# Design review: a minibinder for a Microgenomates nucleoid-associated protein

Target sequence: MGLLDGVKQLGDLNQMRKTAQQIQSQLAAERVEVVKQTSKGTLKIVLTGDQKVLEVSLDGVRDYELEAALGEALYKSQMVAASKLQQLSGGMGGLMGGGGQ

Starting binder sequence: SDEEEERLILARIAFFERVVAEFQDAYERFRSGDGVSAEEFSAALQRGRLAIDQLERLLAELERLRRRARR

A model of the two together, with the target as the first chain:
């Protein structure tokens, strides 16, 4: 008997993947807007529900370089989190000898 | 040895099973409006997607190992 009590079969994993992808797509269709008054003007930031940058503007003028930079920072943060989770899976599985990778 | 390799694979599977369970719980709480922010849920979804990918790879690896060990 397999050791996957919460995930039974490879087919069950494929269905979970499809469900997670559908949820991600729904989040990608959502918009989150923040508007702040600053000493330099009215700052507006728009993200998708899954944290992609759609707009960074000041007084209605988009700053495409800042949009790209913020998007890259969010992506890199996500990559660090993914790398850490992988590292923990190896460390937890091989505490005495597994280590690190 | 094949036995040691299998134990390591099974331990990783167990780890990622817990991550998937955490995502499922976060999803249910998010749908019910029960104490999960959008930021917390987005993080749980990303970890859950990674865990599902890893479980597929680990299950395939376990199957190959068990076939090899029987030969």

The target is a nucleoid-associated protein from the Microgenomates group, or possibly one domain of it. The 71-residue binder uses two helices to engage a largely helical site. One part runs from target Q9 to L27, where nonpolar L13, M16, A20, I23 and L27 lie beside polar R17 and Q24. Another includes target Q78, A82, L85 and S89. Target loops contribute L3 and L4, along with G49, D50 and Q51.

All structures here are computer models, and the effects on binding are predicted from those models rather than measured. Each mutant is compared with the parent sequence, meaning the best design up to that point.

## The middle of the two binder helices

S42->D changes a serine in binder helix 2 that only grazes target Q51. The mutant is a poorer predicted binder. It cannot be placed reliably on the target, so no new contacts are available to explain the loss.

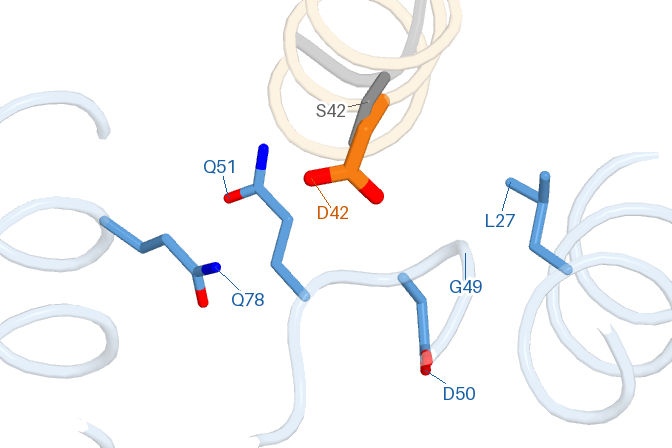
S42->D near target L27, G49, D50, Q51 and Q78, with the old side chain in gray, the new one in orange and target residues in blue. In every panel, a dashed line is a polar contact in that particular model; the text goes by what most predictions agree on, which may be fewer bonds.

V19->W replaces a helix 1 valine that rests against target L85. This gives a poorer predicted binder, with no dependable model of the complex. The large indole ring may not fit a space that suits valine.

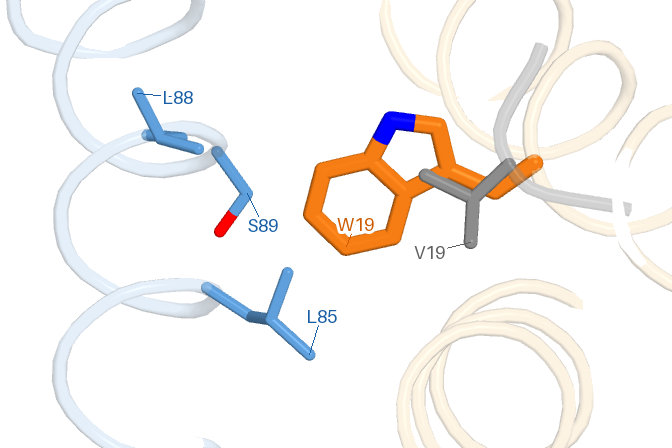
V19->W beside target L85, L88 and S89.

L45->K/D53->G alters two helix 2 residues: L45 lies against target A20, I23 and Q24, while D53 has no consistent partner. The result is a poorer predicted binder whose placement is uncertain. A charge on a mostly nonpolar patch could be responsible, as could a glycine that loosens the helix.

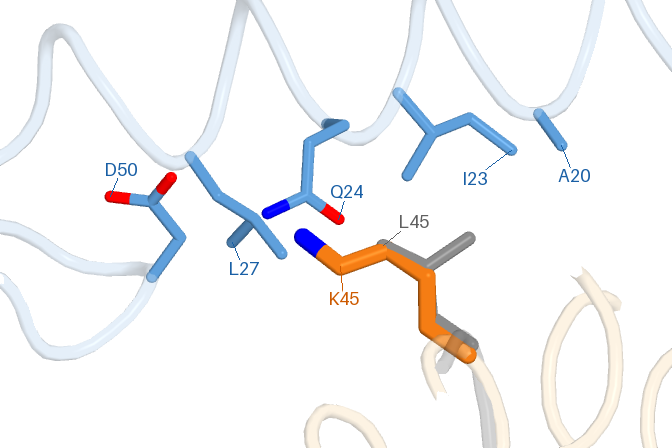
L45->K, overlaid on the parent sequence's pose, with target A20, I23, Q24, L27 and D50.

Q46->R lengthens a helix 2 side chain that leans on target Q78. The mutant is a better predicted binder and becomes the parent sequence. R46 keeps that contact and adds a hydrogen bond to target Q51, although binder L59 loses touch with target L10. Arginine's reach probably helps it bridge the target's helix and loop.

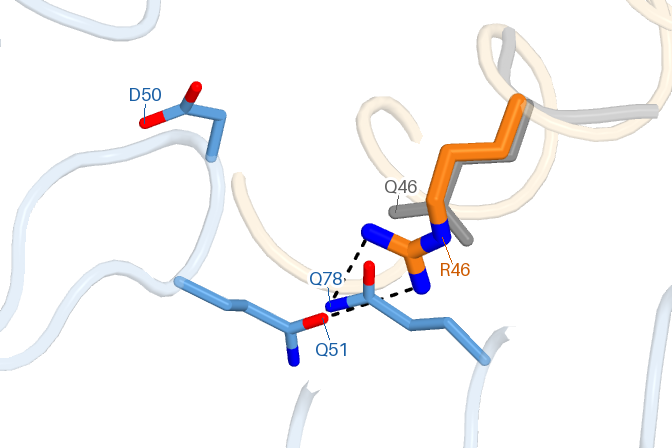
Q46->R with target D50, Q51 and Q78.

## Around target S89 and the L13 to L27 face

R12->N shortens a helix 1 residue in light contact with target S89 and G90. It makes a poorer predicted binder, and no convincing bound arrangement emerges. Arginine's sparse contacts do not explain this sensitivity.

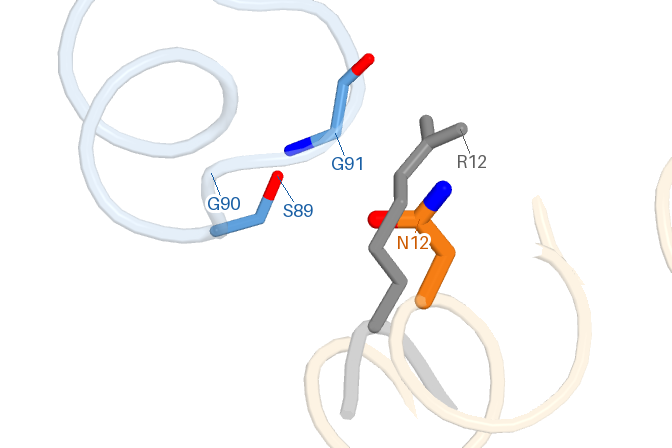
R12->N near target S89, G90 and G91.

L45->A/E56->A trims two helix 2 side chains. L45 covers target A20, I23 and Q24, and E56 touches target L13 and forms a salt bridge with target R17. The double mutant is a far poorer predicted binder, without a trustworthy pose. Lost nonpolar packing and lost charge pairing are both plausible causes, and this mutant cannot separate them.

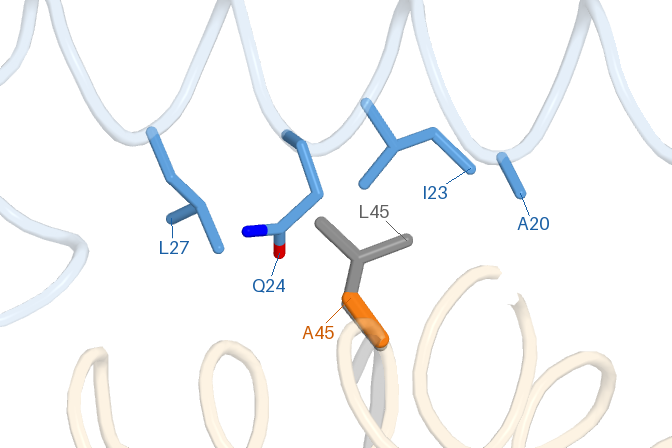
L45->A facing target A20, I23, Q24 and L27.

A38->L enlarges an alanine near the start of helix 2 that has no lasting contact with the target. This is a far better predicted binder, and L38 joins R46 in the parent sequence. The leucine lightly touches target L27, V32 and G49. Elsewhere, binder L59 regains target L10 and binder E56 leaves target L13. Leucine may extend the nonpolar edge of the interface, though such light contacts only partly explain so large a gain.

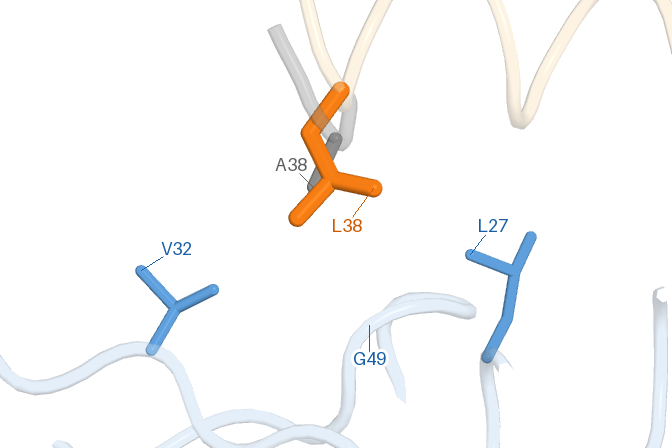
A38->L with target L27, V32 and G49.

## Packing against the target helices

L50->I changes the branching of a helix 2 residue seated on target A82 and Q86. The mutant is a far poorer predicted binder. I50 still meets target A82 but now touches L85 in place of Q86. Branching closer to the backbone may fit this surface less well, and isoleucine is also less favorable in a helix.

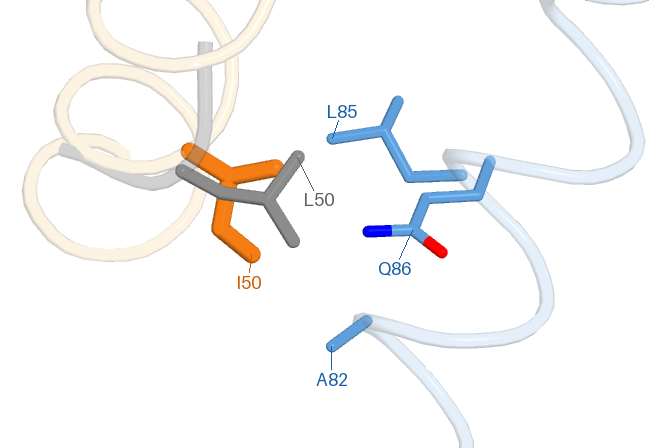
L50->I against target A82, L85 and Q86.

V20->L/F30->Y modifies helix 1, where V20 brushes target M16 and F30 has no regular partner. Together the mutations give a far poorer predicted binder. L20 presses on target M16, R17 and A20, Y30 just reaches target V32, and the binder shifts. Binder F16 gains target L85, binder F23 gains target I23, and binder E17 trades target L4 for L13. Binder F41 and L45 lose target I23 and A20, respectively. The rearrangement may cost helix 2 its fit, but neither mutation can be blamed alone.

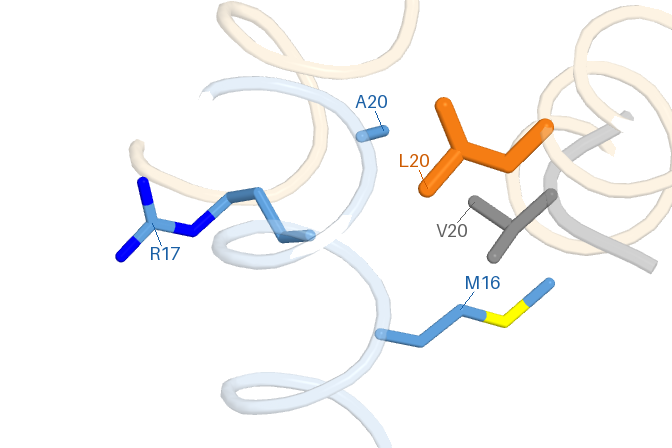
V20->L with target M16, R17 and A20.

F16->Y/S42->D changes a helix 1 ring lying on target S89 and the serine that now skims target L27, G49, D50 and Q51. The pair is a far poorer predicted binder, and its position on the target is unresolved. The earlier result for S42->D makes aspartate a suspect, without settling tyrosine's part.

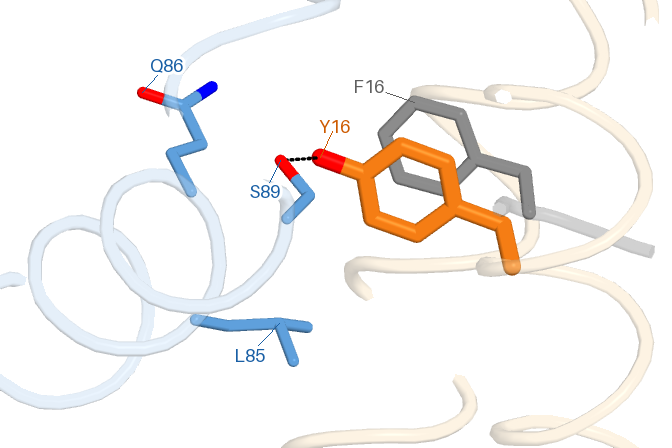
F16->Y beside target L85, Q86 and S89.

R12->T puts a small, branched residue where arginine brushes target S89 and G90. A far poorer predicted binder results. T12 lightly meets target S89, M92 and G93, binder F15 gains target M92, and binder S42 hydrogen-bonds to the backbone of target G49. These additions do not account for the loss; arginine's charge or helix preference may matter more.

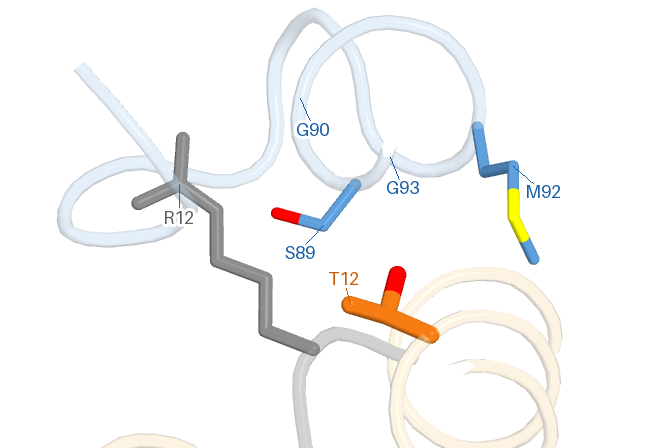
R12->T near target S89, G90, M92 and G93.

F41->I/L55->Y replaces two helix 2 residues, F41 on target I23 and L27, and L55 on target L13. The mutant is a poorer predicted binder. I41 retains only target L27, while Y55 lies against target Q9 and L13 and hydrogen-bonds to Q9. Binder F23 picks up target I23, but binder R49 and L59 lose their packing against target Q24 and L10. Isoleucine's branching or tyrosine's bulk may outweigh the new bond.

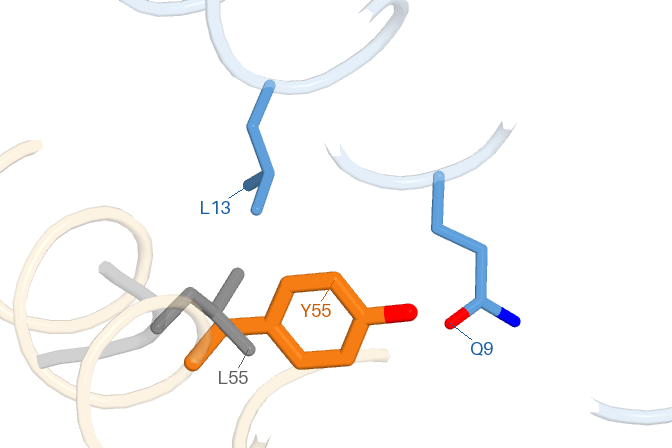
L55->Y with target Q9 and L13.

F16->Y/F41->M changes the phenylalanine on target S89 and the one spanning target I23 and L27. This combination is a better predicted binder, and both mutations enter the parent sequence. Y16 keeps its packing and adds a hydrogen bond to target S89, while M41 holds target L27. Binder F23 and F30 now meet target I23 and L27, respectively, and binder Y27 hydrogen-bonds to target Q26. Binder R49 and L59 again lose packing against target Q24 and L10. The hydroxyl may help directly, and flexible methionine may let nearby rings settle, but the credit belongs to the pair.

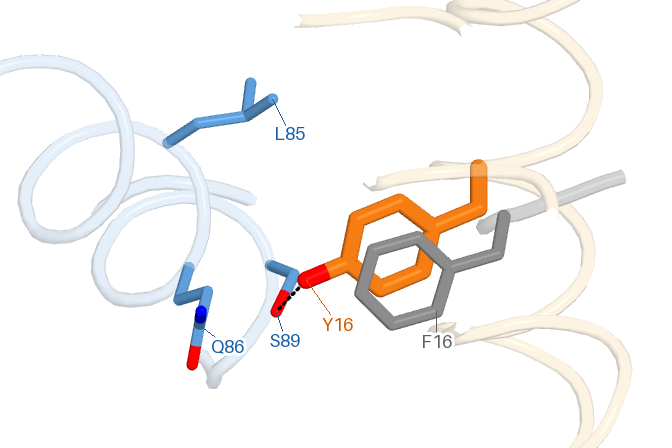
F16->Y, made together with F41->M, shown with target L85, Q86 and S89.

## The interface edges and the target Q51 loop

L59->Y places a ring late in helix 2, where leucine now rests on target Q9. As a predicted binder, the mutant is about equal to the parent sequence, which is retained. Y59 touches both target Q9 and L13, suggesting that extra contact at this edge is worth little.

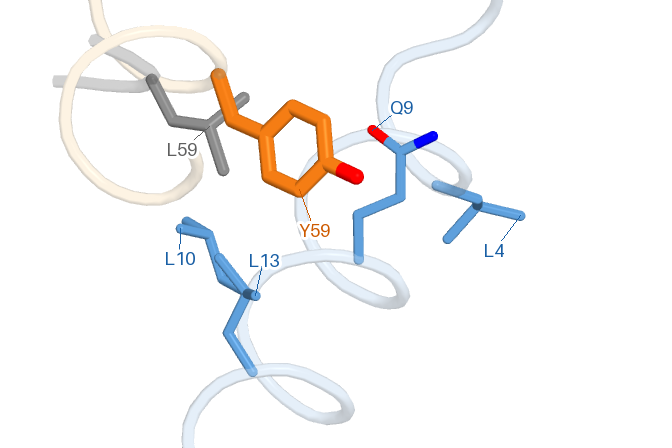
L59->Y near target L4, Q9, L10 and L13.

R46->I replaces the arginine that lies along target Q78 and hydrogen-bonds to target Q51. The change yields a poorer predicted binder. I46 preserves the packing but cannot form the bond, which supports the inference that a long polar side chain is useful here.

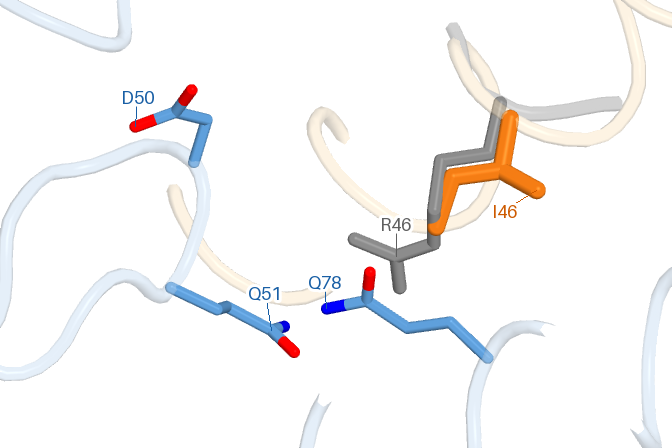
R46->I with target D50, Q51 and Q78.

R12->I introduces a nonpolar residue where arginine makes glancing contact with target S89 and G90. The mutant is a far poorer predicted binder and has no reliable pose. Asparagine, threonine and isoleucine all sacrifice charge, reach and some helix preference, so any of these could matter.

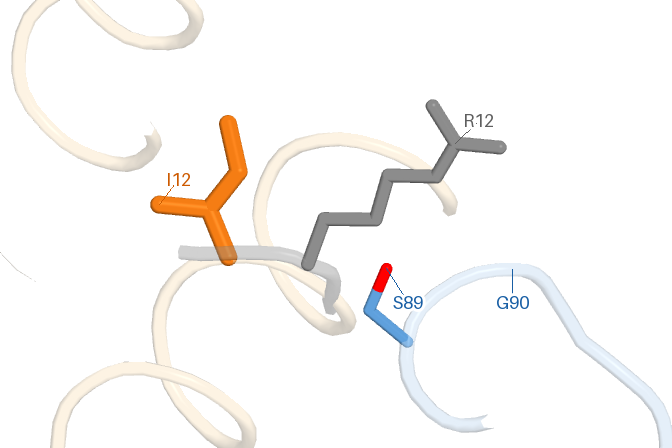
R12->I, overlaid on the parent sequence's pose, with target S89 and G90.

E39->P/A43->R alters the early part of helix 2, where E39 grazes target Q51 and A43 has no persistent contact. It is neither a clearly better nor a clearly poorer predicted binder, and is not carried forward. P39 still grazes target Q51, and R43 finds no steady partner. Proline is probably tolerated because it sits near the helix's start.

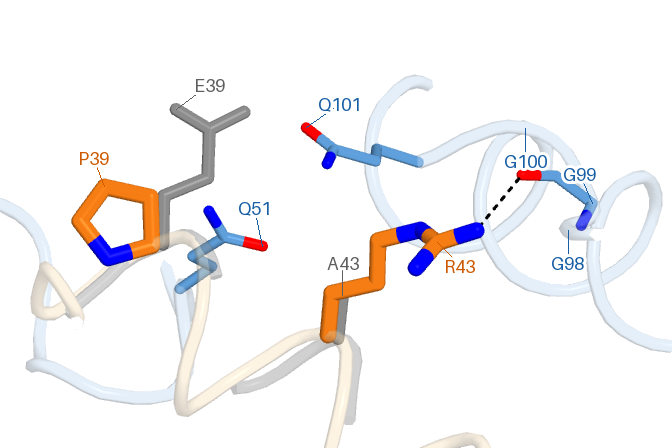
E39->P/A43->R with target Q51, G98, G99, G100 and Q101.

V20->L/S42->D changes the valine now resting on target M16 and the serine loosely touching target L27 and G49 to Q51. The mutant is about as good a predicted binder as the parent sequence, which stays unchanged. L20 remains on target M16, while D42 meets target D50 and hydrogen-bonds to Q51. Binder R46 exchanges its bond to target Q51 for bonds to target Q78 and the D50 backbone. This regrouping may accommodate aspartate. Both mutations appeared in poorer predicted binders earlier, so their effects may depend on the surrounding sequence.

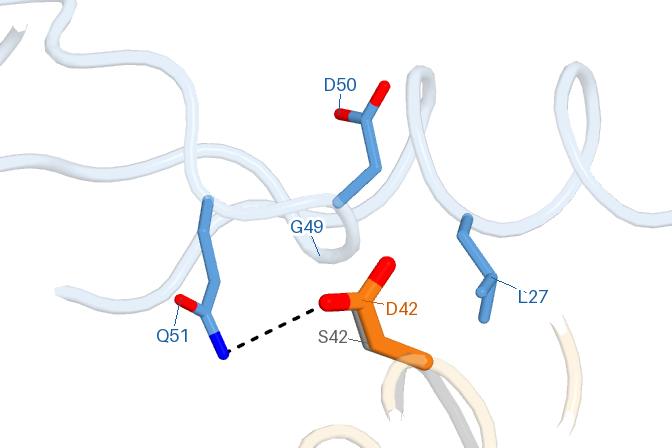
S42->D with target L27, G49, D50 and Q51.

L8->R adds a charge early in helix 1, at a position with no stable target contact. The result is a comparable predicted binder, and the mutation is not kept. R8 also has no regular partner, which probably explains the lack of change.

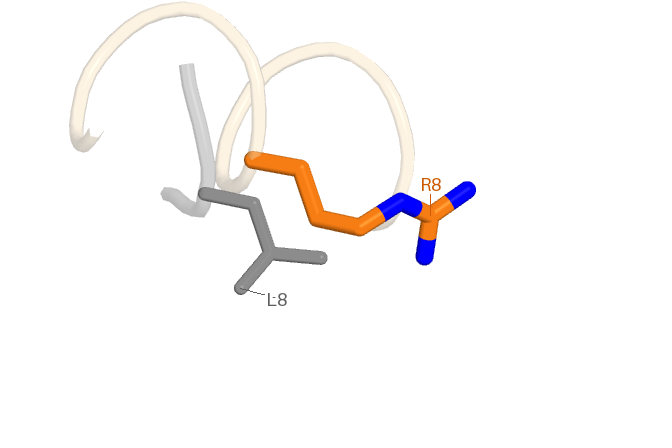
L8->R, with no target residue close enough to be drawn.

## The interface as a whole

The best design carries F16->Y/A38->L/F41->M/Q46->R. It is a far better predicted binder than the starting design, and its interface is modelled with confidence.

Final binder sequence: SDEEEERLILARIAFYERVVAEFQDAYERFRSGDGVSLEEMSAALRRGRLAIDQLERLLAELERLRRRARR

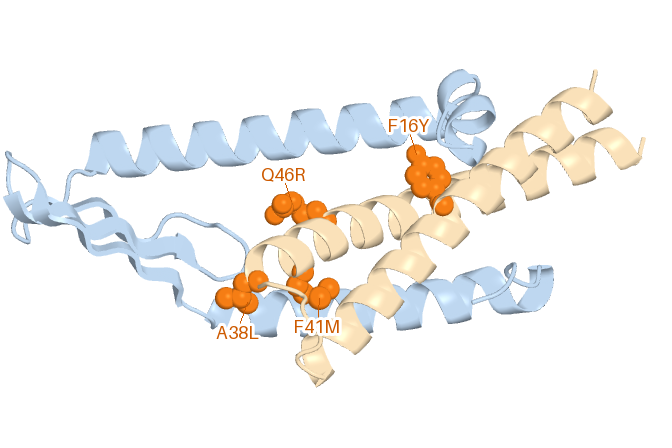
The final complex, with the target in pale blue, the binder in pale orange and the side chains that differ from the start as orange spheres.

The predictions favor a nonpolar core that spans both helical parts of the site. Binder V20, F23, Y27, F30, M41, L45, I52 and L55 cover the target from L13 to L27, while binder F15, V19 and L50 gather around target L85. Polar contacts border this core: binder D53 and E56 pair with target R17, binder R49 hydrogen-bonds to target Q24, and binder E17 to the backbone of target L4. Many of these roles rest on the modelled structure alone.

Single mutations give the clearest preferences. Binder position 38 favors leucine over alanine, and in the final model that leucine rests against target E30. Position 46 favors arginine, which reaches target Q51 while lying on Q78. Position 50 favors leucine over isoleucine, and position 12 favors arginine over every replacement tried, despite its faint contacts. Tyrosine at 16 and methionine at 41 are favored as a pair.

The predictions argue against tryptophan at binder position 19 and, less directly, against lysine or alanine at 45, each tried only with a second mutation. Aspartate at 42 is at best tolerated. The mutations tried at 8, 39, 43 and 59 make little difference, and added contacts alone do not guarantee a better predicted binder.